Interviewer: What is the target, and what does the binder look like at the outset?
Target, glutaredoxin domain-containing protein from unclassified Nitrospirota: MILYSTDWCPQCKKAKAYLDSLGVSLVEYDVDADEAKRAEMLEKSKGSRGVPLIDVEGIIIRGNNQAAIKKAVEKKRNPE
Starting antibody, heavy and light variable domains: VH: EVQLVESGGGLVKPGGSLKLSCAASGFTFSKFDMSWVRQTPEKRLEWVATITSNSKYIYYPDSVKGRFTISRDNAKNSLYLQMSSLRSEDTAMYYCARQALLSPKPENEGYWGQGTSVTVSS VL: EIVLTQSPALMAASPGEKVTITCSVSLSASNALFFWYQQKSETSPKPWIYGYSKLVSGVPVRFSGSGSGTSYSLTISSMEAEDAATYYCQQEVNGIQTFGGGTKLEIK

The two are predicted to dock like this:
């Protein structure tokens, strides 16, 4: 799972805490510090600069939408 | 020093066309997403269009979609707005705007030009 | 669809008074970006506050921003004559930008 965030973003901190509570393996990128990862985020968001952006193995979730995050994680744990 | 200078405004009849330009200087133009924002005679601010730094993603509100086209030329440090099928409600001051980056540094902050006036009237 | 409602539309304050301007958002998103702008007569709007609470460079420290979800505020701790202006809030969600109607602040 990938989390695109900034250190000043309260919703990013909430999303990180929620993802940790689901027991997922998480990679976090600071898009203020890493220009290449900012560009990667913008490709996934179709140019939207809002954070957090969460990539659940190809399922792109905009914001700390915990219901969508949970659904995406469950889908990837139980593929059909 | 950051500068954004809009031009190309004027008086046009309903159904007409007009192309606005914005010349940028004093910063790395290709680093920033750019927008057009207009201010109506009633002083309402209305977003008109956004184009990403590499031109790959473009956004419009429904009110101008299909009538307006935003474009940029990074080699010329220039932003454009092609307007067609103009209506009286398009009458406004049109501002060229540099979008802030996410980083909280002064060189990454937003900036608006002084505007160019568009009047759509019979 | 998204509407930003500023309150009040018009107010006046004496030098030294605390001023609070509010902005209600009809639909919030946890990835929303939020901004405030100051506009003085015959000039373009200037970025003033970004990230709901961060001051743009050069903005006096008597200004502050706060809020979350659907309710945001701009506060001036002690009104000065140069603060008389129109203030606009703005939200950006998934590339779509929406402005509030403005609050005109006058000095008494």
């Amino acid at each position: 799972m990938i989390l695109y965030s900034t250190d000043w973003c309260p919703q990013c901190k909430k999303a990180k805490a929620y993802l940790d509570s689901l027991g997922v393996s998480l990679v976090e990128y600071d898009v203020d510090a890493d220009e290449a990862k900012r560009a990667e985020m913008l490709e996934k968001s179709k140019g939207s600069r809002g954070v957090p952006l969460i990539d659940v193995e190809g399922i792109i979730i905009r914001g700390n939408n915990q219901a969508a995050i949970k659904k995406a994680v469950e889908k990837k744990r139980n593929p059909e | 020093e950051v500068q954004l200078v809009e031009s190309g405004g004027g008086l046009v009849k309903p159904g007409g066309s007009l192309k606005l330009s914005c010349a940028a200087s004093g910063f790395t133009f290709s680093k920033f997403d750019m927008s057009w924002v207009r201010q109506t005679p009633e002083k309402r601010l209305e977003w008109v269009a956004t184009i990403t730094s590499n031109s790959k993603y473009i956004y419009y509100p429904d009110s101008v979609k299909g009538r307006f086209t935003i474009s940029r030329d990074n080699a010329k440090n220039s932003l454009y707005l092609q307007m067609s099928s103009l209506r009286s409600e398009d009458t406004a001051m049109y501002y060229c705007a540099r979008q802030a980056l996410l980083s909280p540094k002064p060189e990454n902050e937003g900036y608006w030009g002084q505007g160019t006036s568009v009047t759509v009237s019979s | 669809e998204i509407v930003l409602t500023q309150s009040p539309a018009l107010m006046a304050a004496s030098p030294g008074e605390k001023v609070t301007i509010t902005c209600s958002v009809s639909l919030s998103a946890s990835n929303a970006l939020f901004f405030w702008y100051q506009q003085k007569s015959e000039t373009s709007p200037k970025p003033w506050i970004y990230g709901y609470s961060k001051l743009v460079s050069g903005v006096p420290v008597r200004f502050s921003g706060s809020g979350s979800g659907t309710s945001y505020s701009l506060t001036i701790s002690s009104m000065e004559a140069e603060d008389a202006a129109t203030y606009y809030c703005q939200q950006e969600v998934n590339g779509i930008q929406t402005f509030g109607g403005g609050t005109k602040l006058e000095i008494k």

Designer: The binder is an antibody Fv, numbered sequentially along each chain. I write H: or L: before its residues; those without a prefix belong to the target. Everything here about structure or binding is computed by a prediction model, and none of it has been measured in a laboratory.

In the starting model, the antibody sits over the loops around Trp8 and Pro10, the Lys46 to Pro52 stretch, and the helix carrying Glu43. In CDR-H2, H:Lys56 forms a salt bridge with Glu43, while H:Tyr57 and H:Tyr59 cover Lys46 and Gly47. CDR-H3 reaches Thr6, Trp8, Asp32 and Arg49. On the light chain, L:Glu92 pairs with Arg49, L:Asn94 hydrogen-bonds to Arg62, and L:Tyr52 rests on Pro10.

Interviewer: Take H:Leu102Tyr, in CDR-H3. How does that design bind compared with the baseline?

Designer: It is predicted to bind about as the baseline does, so the baseline stays. H:Leu102 packs against Thr6 and Trp8, and its backbone hydrogen-bonds to Trp8. The larger tyrosine reaches further, to Val31, Asp32, Arg38, Arg49 and Val51, but that backbone bond is gone. Perhaps the extra contact only offsets the loss.

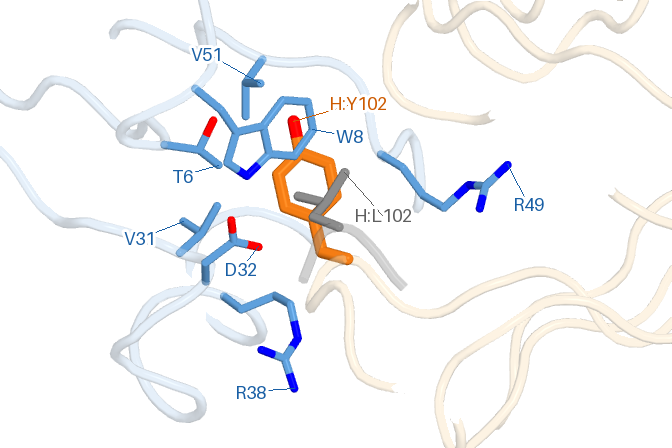
H:Leu102Tyr in CDR-H3, with the old side chain in gray, the new one in orange and target residues Thr6, Trp8, Val31, Asp32, Arg38, Arg49 and Val51 in blue. Each close-up shows one of several predicted models, with close polar atoms joined by dashes; the text goes by what most predictions agree on, which may be fewer bonds.

Interviewer: Next is L:Glu92Met, in CDR-L3. Could it give the binder a tighter hold on the target?

Designer: No, the predicted hold is far looser, and the change is dropped. L:Glu92 packs on Arg49 and forms a salt bridge with it. The model can't place the methionine with confidence, so I can't describe its contacts. A likely reason for the drop is that methionine has no charge to pair with the positive Arg49.

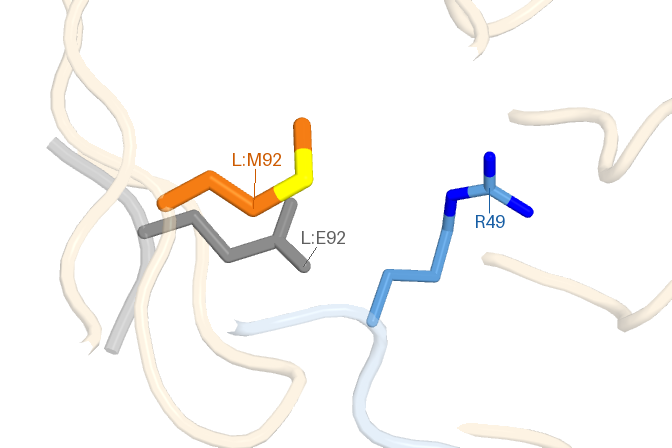
L:Glu92Met in CDR-L3, beside target residue Arg49.

Interviewer: H:Asp33Phe is in CDR-H1. Is its effect on affinity positive, negative or null?

Designer: Positive, by prediction, and the change joins the baseline. H:Asp33 makes only slight contact with Arg38. The phenylalanine packs on Leu42, Gly47 and Arg49, though H:Tyr59 loses its packing on Gly47 and L:Glu92 its packing on Arg49. The gain probably comes from trading a small charged side chain for a large nonpolar one that can cover Leu42.

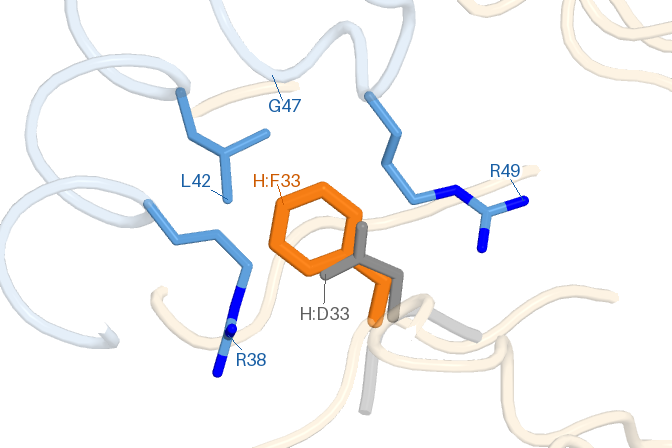
H:Asp33Phe in CDR-H1, with target residues Arg38, Leu42, Gly47 and Arg49.

Interviewer: Now two changes together in CDR-H3, H:Gln99Leu and H:Leu101Tyr. How does this design bind compared with the baseline?

Designer: It is predicted to bind more tightly, and both changes are kept. H:Gln99 hydrogen-bonds to Arg49 and packs on it; leucine keeps only the packing. H:Leu101 hardly meets Asp32 and Arg38, whereas tyrosine packs on Arg38. Nearby, H:Leu102 gains packing on Val51 and the backbone of H:Ser103 bonds to Asp32, while H:Tyr57 loses its hydrogen bond to Glu43. The broader tyrosine may well help, but the pair arrives together, so neither change can be credited alone.

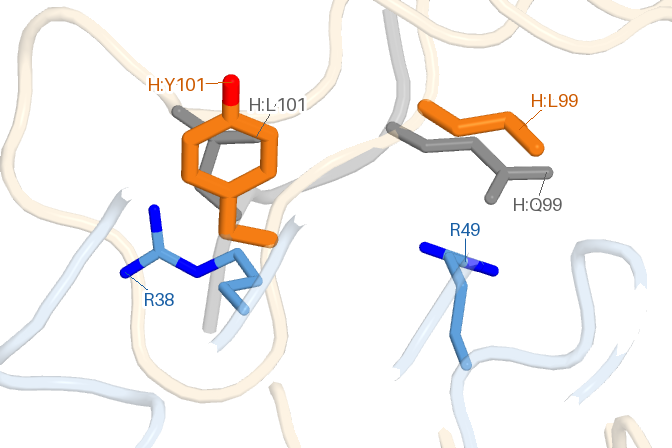
H:Gln99Leu and H:Leu101Tyr in CDR-H3, with target residues Arg38 and Arg49.

Interviewer: Further along the same loop is H:Ser103Trp. Could it tighten the hold?

Designer: No, the predicted hold stays similar, and serine remains in the baseline. H:Ser103 packs on Asp32 and its backbone hydrogen-bonds there. Tryptophan keeps the backbone bond and moves its packing to Trp8. H:Tyr101 also picks up Asp32 and Glu35, while L:Asn31 lets go of Arg62. The contacts don't show why the added aromatic surface brings no predicted gain.

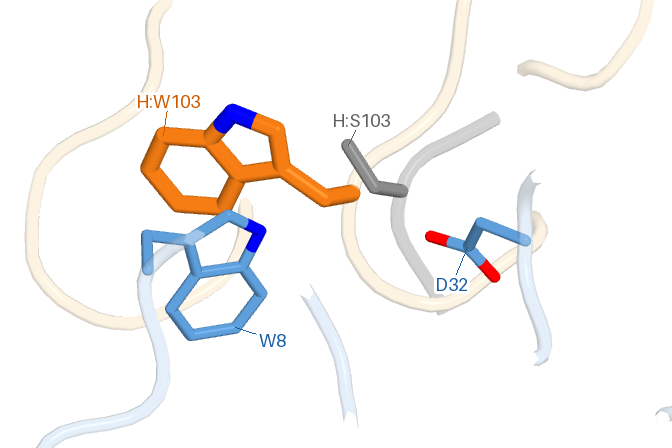
H:Ser103Trp in CDR-H3, with target residues Trp8 and Asp32.

Interviewer: In CDR-H2, consider H:Tyr57Arg. Is the effect on affinity positive, negative or null?

Designer: Strongly negative, according to the prediction, so tyrosine stays. H:Tyr57 packs on Lys46 and Gly47. Arginine still packs on Lys46 and hydrogen-bonds to its backbone, but Gly47 is lost, and so is the neighboring salt bridge between H:Lys56 and Glu43. One plausible reason is charge: arginine puts a second positive group next to Lys46.

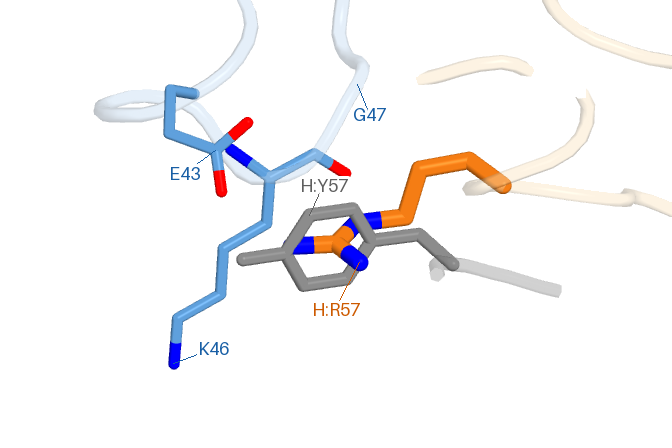
H:Tyr57Arg in CDR-H2, with target residues Glu43, Lys46 and Gly47.

Interviewer: Back to CDR-L3, with L:Glu92Leu. How does it bind compared with the baseline?

Designer: Much more weakly, by prediction, and it isn't adopted. In the current baseline L:Glu92 holds Arg49 through a salt bridge. The leucine has no reliable modelled position, so its contacts stay unknown. Like methionine, it is uncharged and cannot replace that salt bridge, which probably accounts for the loss.

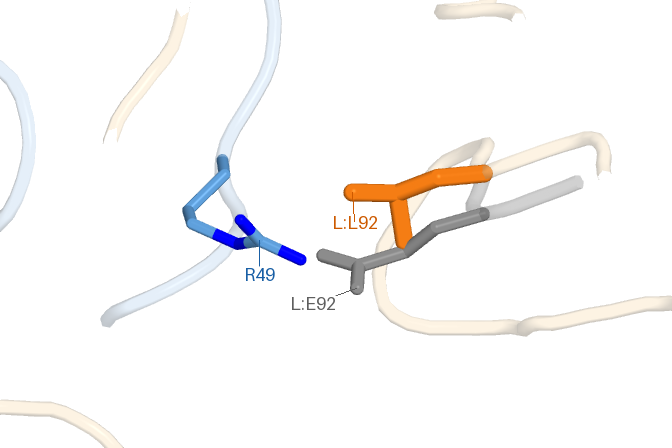
L:Glu92Leu in CDR-L3, beside target residue Arg49.

Interviewer: Another pair: H:Phe33Leu in CDR-H1 and L:Ser30Ala in CDR-L1. Could they give a tighter hold?

Designer: No, the predicted hold is about the same, and neither change is carried forward. H:Phe33 packs on Leu42, Gly47 and Arg49; leucine keeps only Arg49. L:Ser30 packs on Gln11, Gly63 and Asn64 and hydrogen-bonds to the backbone of Asn64; alanine keeps only Gly63. Against those losses, H:Tyr57 regains Glu43 and H:Tyr59 regains Gly47, which may balance the account. The separate effects remain unknown.

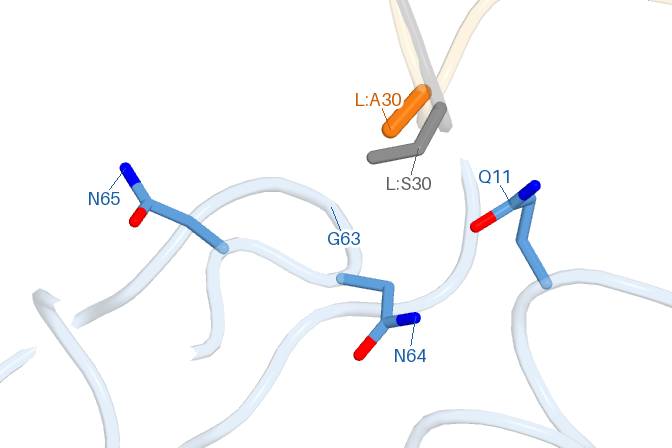
L:Ser30Ala in CDR-L1, from the design that also carries H:Phe33Leu, with target residues Gln11, Gly63, Asn64 and Asn65.

Interviewer: L:Tyr52Gln is in CDR-L2. Positive, negative or null for affinity?

Designer: Null, as far as the prediction goes, and the baseline keeps tyrosine. L:Tyr52 packs on Pro10, while glutamine makes no lasting contact with the target. The aromatic contact is lost at little predicted cost, so it probably contributes little in this baseline.

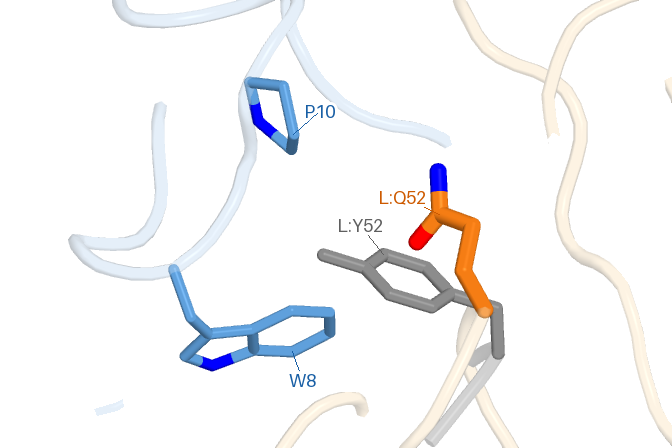
L:Tyr52Gln in CDR-L2, with target residues Trp8 and Pro10.

Interviewer: Its neighbor is next, L:Gly51Thr. How does that design bind compared with the baseline?

Designer: More tightly, the model predicts, and threonine enters the baseline. Yet neither glycine nor threonine has a steady contact with the target. The differences lie elsewhere: H:Tyr59 packs on Gly47 and H:Tyr101 reaches Asp32 and Glu35, while L:Asn31 loses Arg62. How a change at L:51 would cause those shifts isn't clear from the contacts.

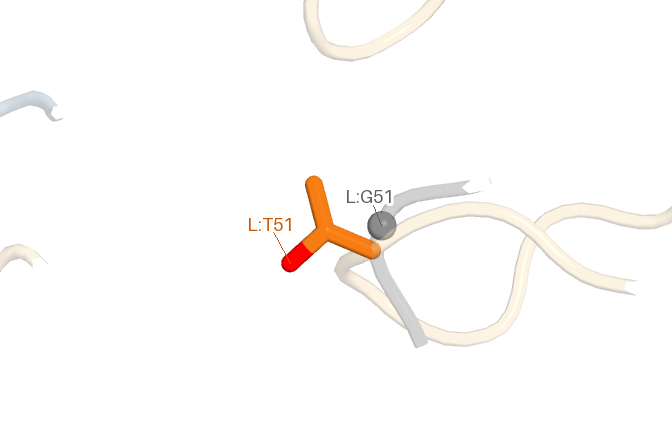
L:Gly51Thr in CDR-L2, where no target residue is close enough to be drawn.

Interviewer: Then H:Phe33Leu returns, this time with L:Glu92Phe. Could this pair tighten the hold?

Designer: No, the predicted hold is far looser, and both changes are left out. H:Phe33 packs on Leu42, Gly47 and Arg49, but leucine keeps only Gly47. L:Glu92 has its salt bridge with Arg49; phenylalanine packs on Arg49 and Ser48 instead. Losing the charge pair is a likely contributor, since packing on Arg49 doesn't replace it. Still, this design doesn't separate the two changes.

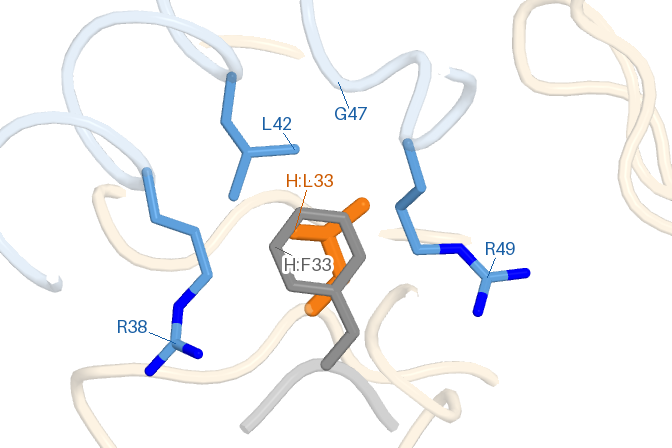
H:Phe33Leu in CDR-H1, from the design that also carries L:Glu92Phe, with target residues Arg38, Leu42, Gly47 and Arg49.

Interviewer: What about H:Lys56Asn in CDR-H2 with H:Leu99Tyr in CDR-H3? Is the effect on affinity positive, negative or null?

Designer: Negative, by prediction, and the baseline is unchanged. H:Lys56 packs on Glu43 and forms a salt bridge with it; asparagine hardly touches it. H:Leu99 and its tyrosine replacement both pack on Arg49. H:Tyr101 shifts too, gaining Val31, Leu42 and Arg49 but losing Asp32. The missing charge pair at Glu43 may explain the decline, though the tyrosine could share the blame.

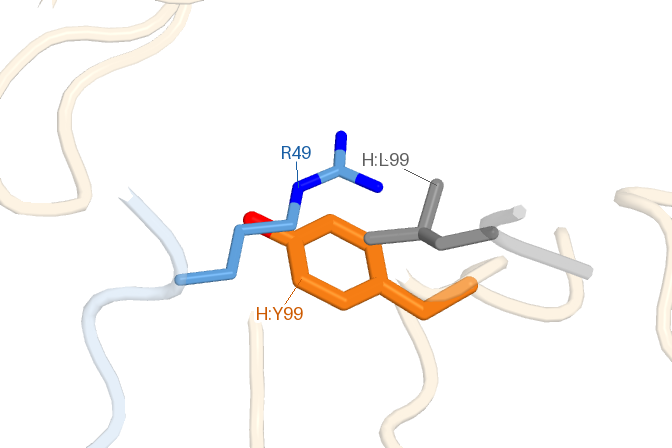
H:Leu99Tyr in CDR-H3, from the design that also carries H:Lys56Asn, with target residue Arg49.

Interviewer: H:Ala100Asp puts an acid in CDR-H3, near Arg49. How does it bind compared with the baseline?

Designer: More weakly, by prediction, so alanine stays. The backbone of H:Ala100 hydrogen-bonds to Arg49. Aspartate keeps that bond and adds a salt bridge to the same arginine. Meanwhile H:Tyr57 and H:Tyr59 lose their packing on Gly47, and H:Tyr101 loses Asp32. Those losses may outweigh the new charge pair, but the contacts don't settle it.

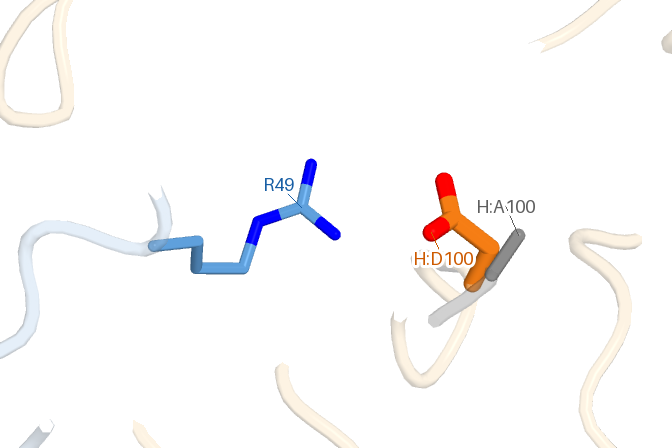
H:Ala100Asp in CDR-H3, with target residue Arg49.

Interviewer: Two arginines now, H:Ser103Arg in CDR-H3 and L:Asn94Arg in CDR-L3. Could they tighten the hold?

Designer: No, the predicted hold is looser, and neither is kept. At H:103, the backbone bond to Asp32 survives and arginine adds packing on Trp8. L:Asn94 hydrogen-bonds to Ser48 and Arg62 and packs on Arg62; its replacement still packs there but loses both hydrogen bonds. Placing one positive charge beside another at Arg62 is a plausible reason for the decline, although the two changes aren't tested apart.

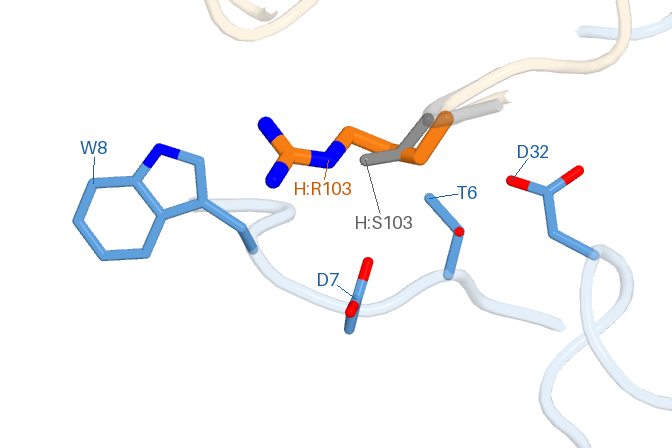
H:Ser103Arg in CDR-H3, from the design that also carries L:Asn94Arg, with target residues Thr6, Asp7, Trp8 and Asp32.

Interviewer: And H:Tyr101Met, in CDR-H3? Is its effect on affinity positive, negative or null?

Designer: Negative, in the model's prediction, and tyrosine remains. H:Tyr101 packs on Asp32, Glu35 and Arg38 and hydrogen-bonds to Glu35. Methionine scarcely meets Arg38. H:Tyr59 also loses Gly47, and H:Leu102 loses Thr6 and its backbone bond to Asp32. Methionine has neither an aromatic ring nor a hydroxyl group, which probably makes it a poor substitute here.

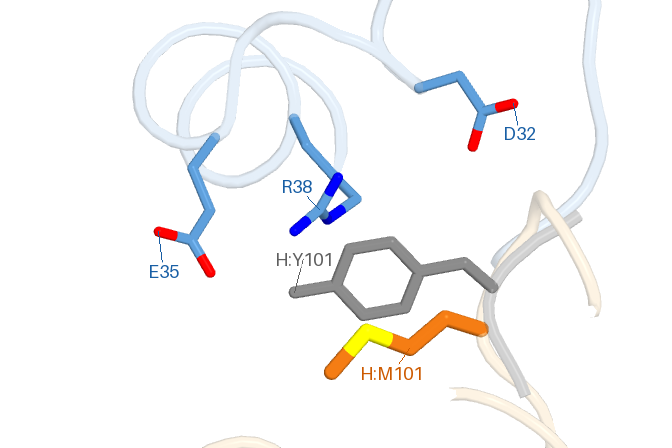
H:Tyr101Met in CDR-H3, with target residues Asp32, Glu35 and Arg38.

Interviewer: Which design stands as the best overall?

Designer: The one with H:Asp33Phe, H:Gln99Leu, H:Leu101Tyr and L:Gly51Thr. It is predicted to bind far more tightly than the starting antibody, and its modelled interface is confident.
Final design: VH: EVQLVESGGGLVKPGGSLKLSCAASGFTFSKFFMSWVRQTPEKRLEWVATITSNSKYIYYPDSVKGRFTISRDNAKNSLYLQMSSLRSEDTAMYYCARLAYLSPKPENEGYWGQGTSVTVSS VL: EIVLTQSPALMAASPGEKVTITCSVSLSASNALFFWYQQKSETSPKPWIYTYSKLVSGVPVRFSGSGSGTSYSLTISSMEAEDAATYYCQQEVNGIQTFGGGTKLEIK

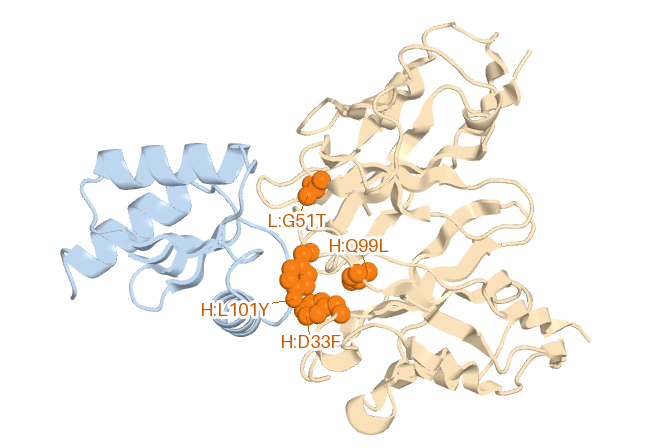
The whole final complex, with the target in pale blue, the binder in pale orange and the side chains that differ from the start as orange spheres.

Interviewer: So what does this target want from a binder?

Designer: The predictions most clearly favor an acid at L:92, facing Arg49. Both uncharged single replacements fall far behind, and so does the pair containing phenylalanine. At H:57 they favor tyrosine over arginine beside Lys46. At H:101 they favor tyrosine over methionine, with Asp32, Glu35 and Arg38 in reach.

H:33 favors a nonpolar side chain over aspartate. Phenylalanine does well near Leu42, and leucine may be tolerated, though it is only tried in pairs. Keeping lysine at H:56, opposite Glu43, and avoiding arginine at L:94, near Arg62, both look sensible, but those lessons also rest on paired changes. H:99 is less certain still: leucine enters with a helpful pair, and tyrosine appears in a weaker one.

Some positions are more forgiving: H:102 accepts tyrosine, H:103 accepts tryptophan, and L:52 accepts glutamine, all without predicted gain. Threonine at L:51 is favored for reasons the contacts don't reveal. And H:Ala100Asp is a caution: an added salt bridge doesn't guarantee a better predicted binder if the surrounding contacts suffer.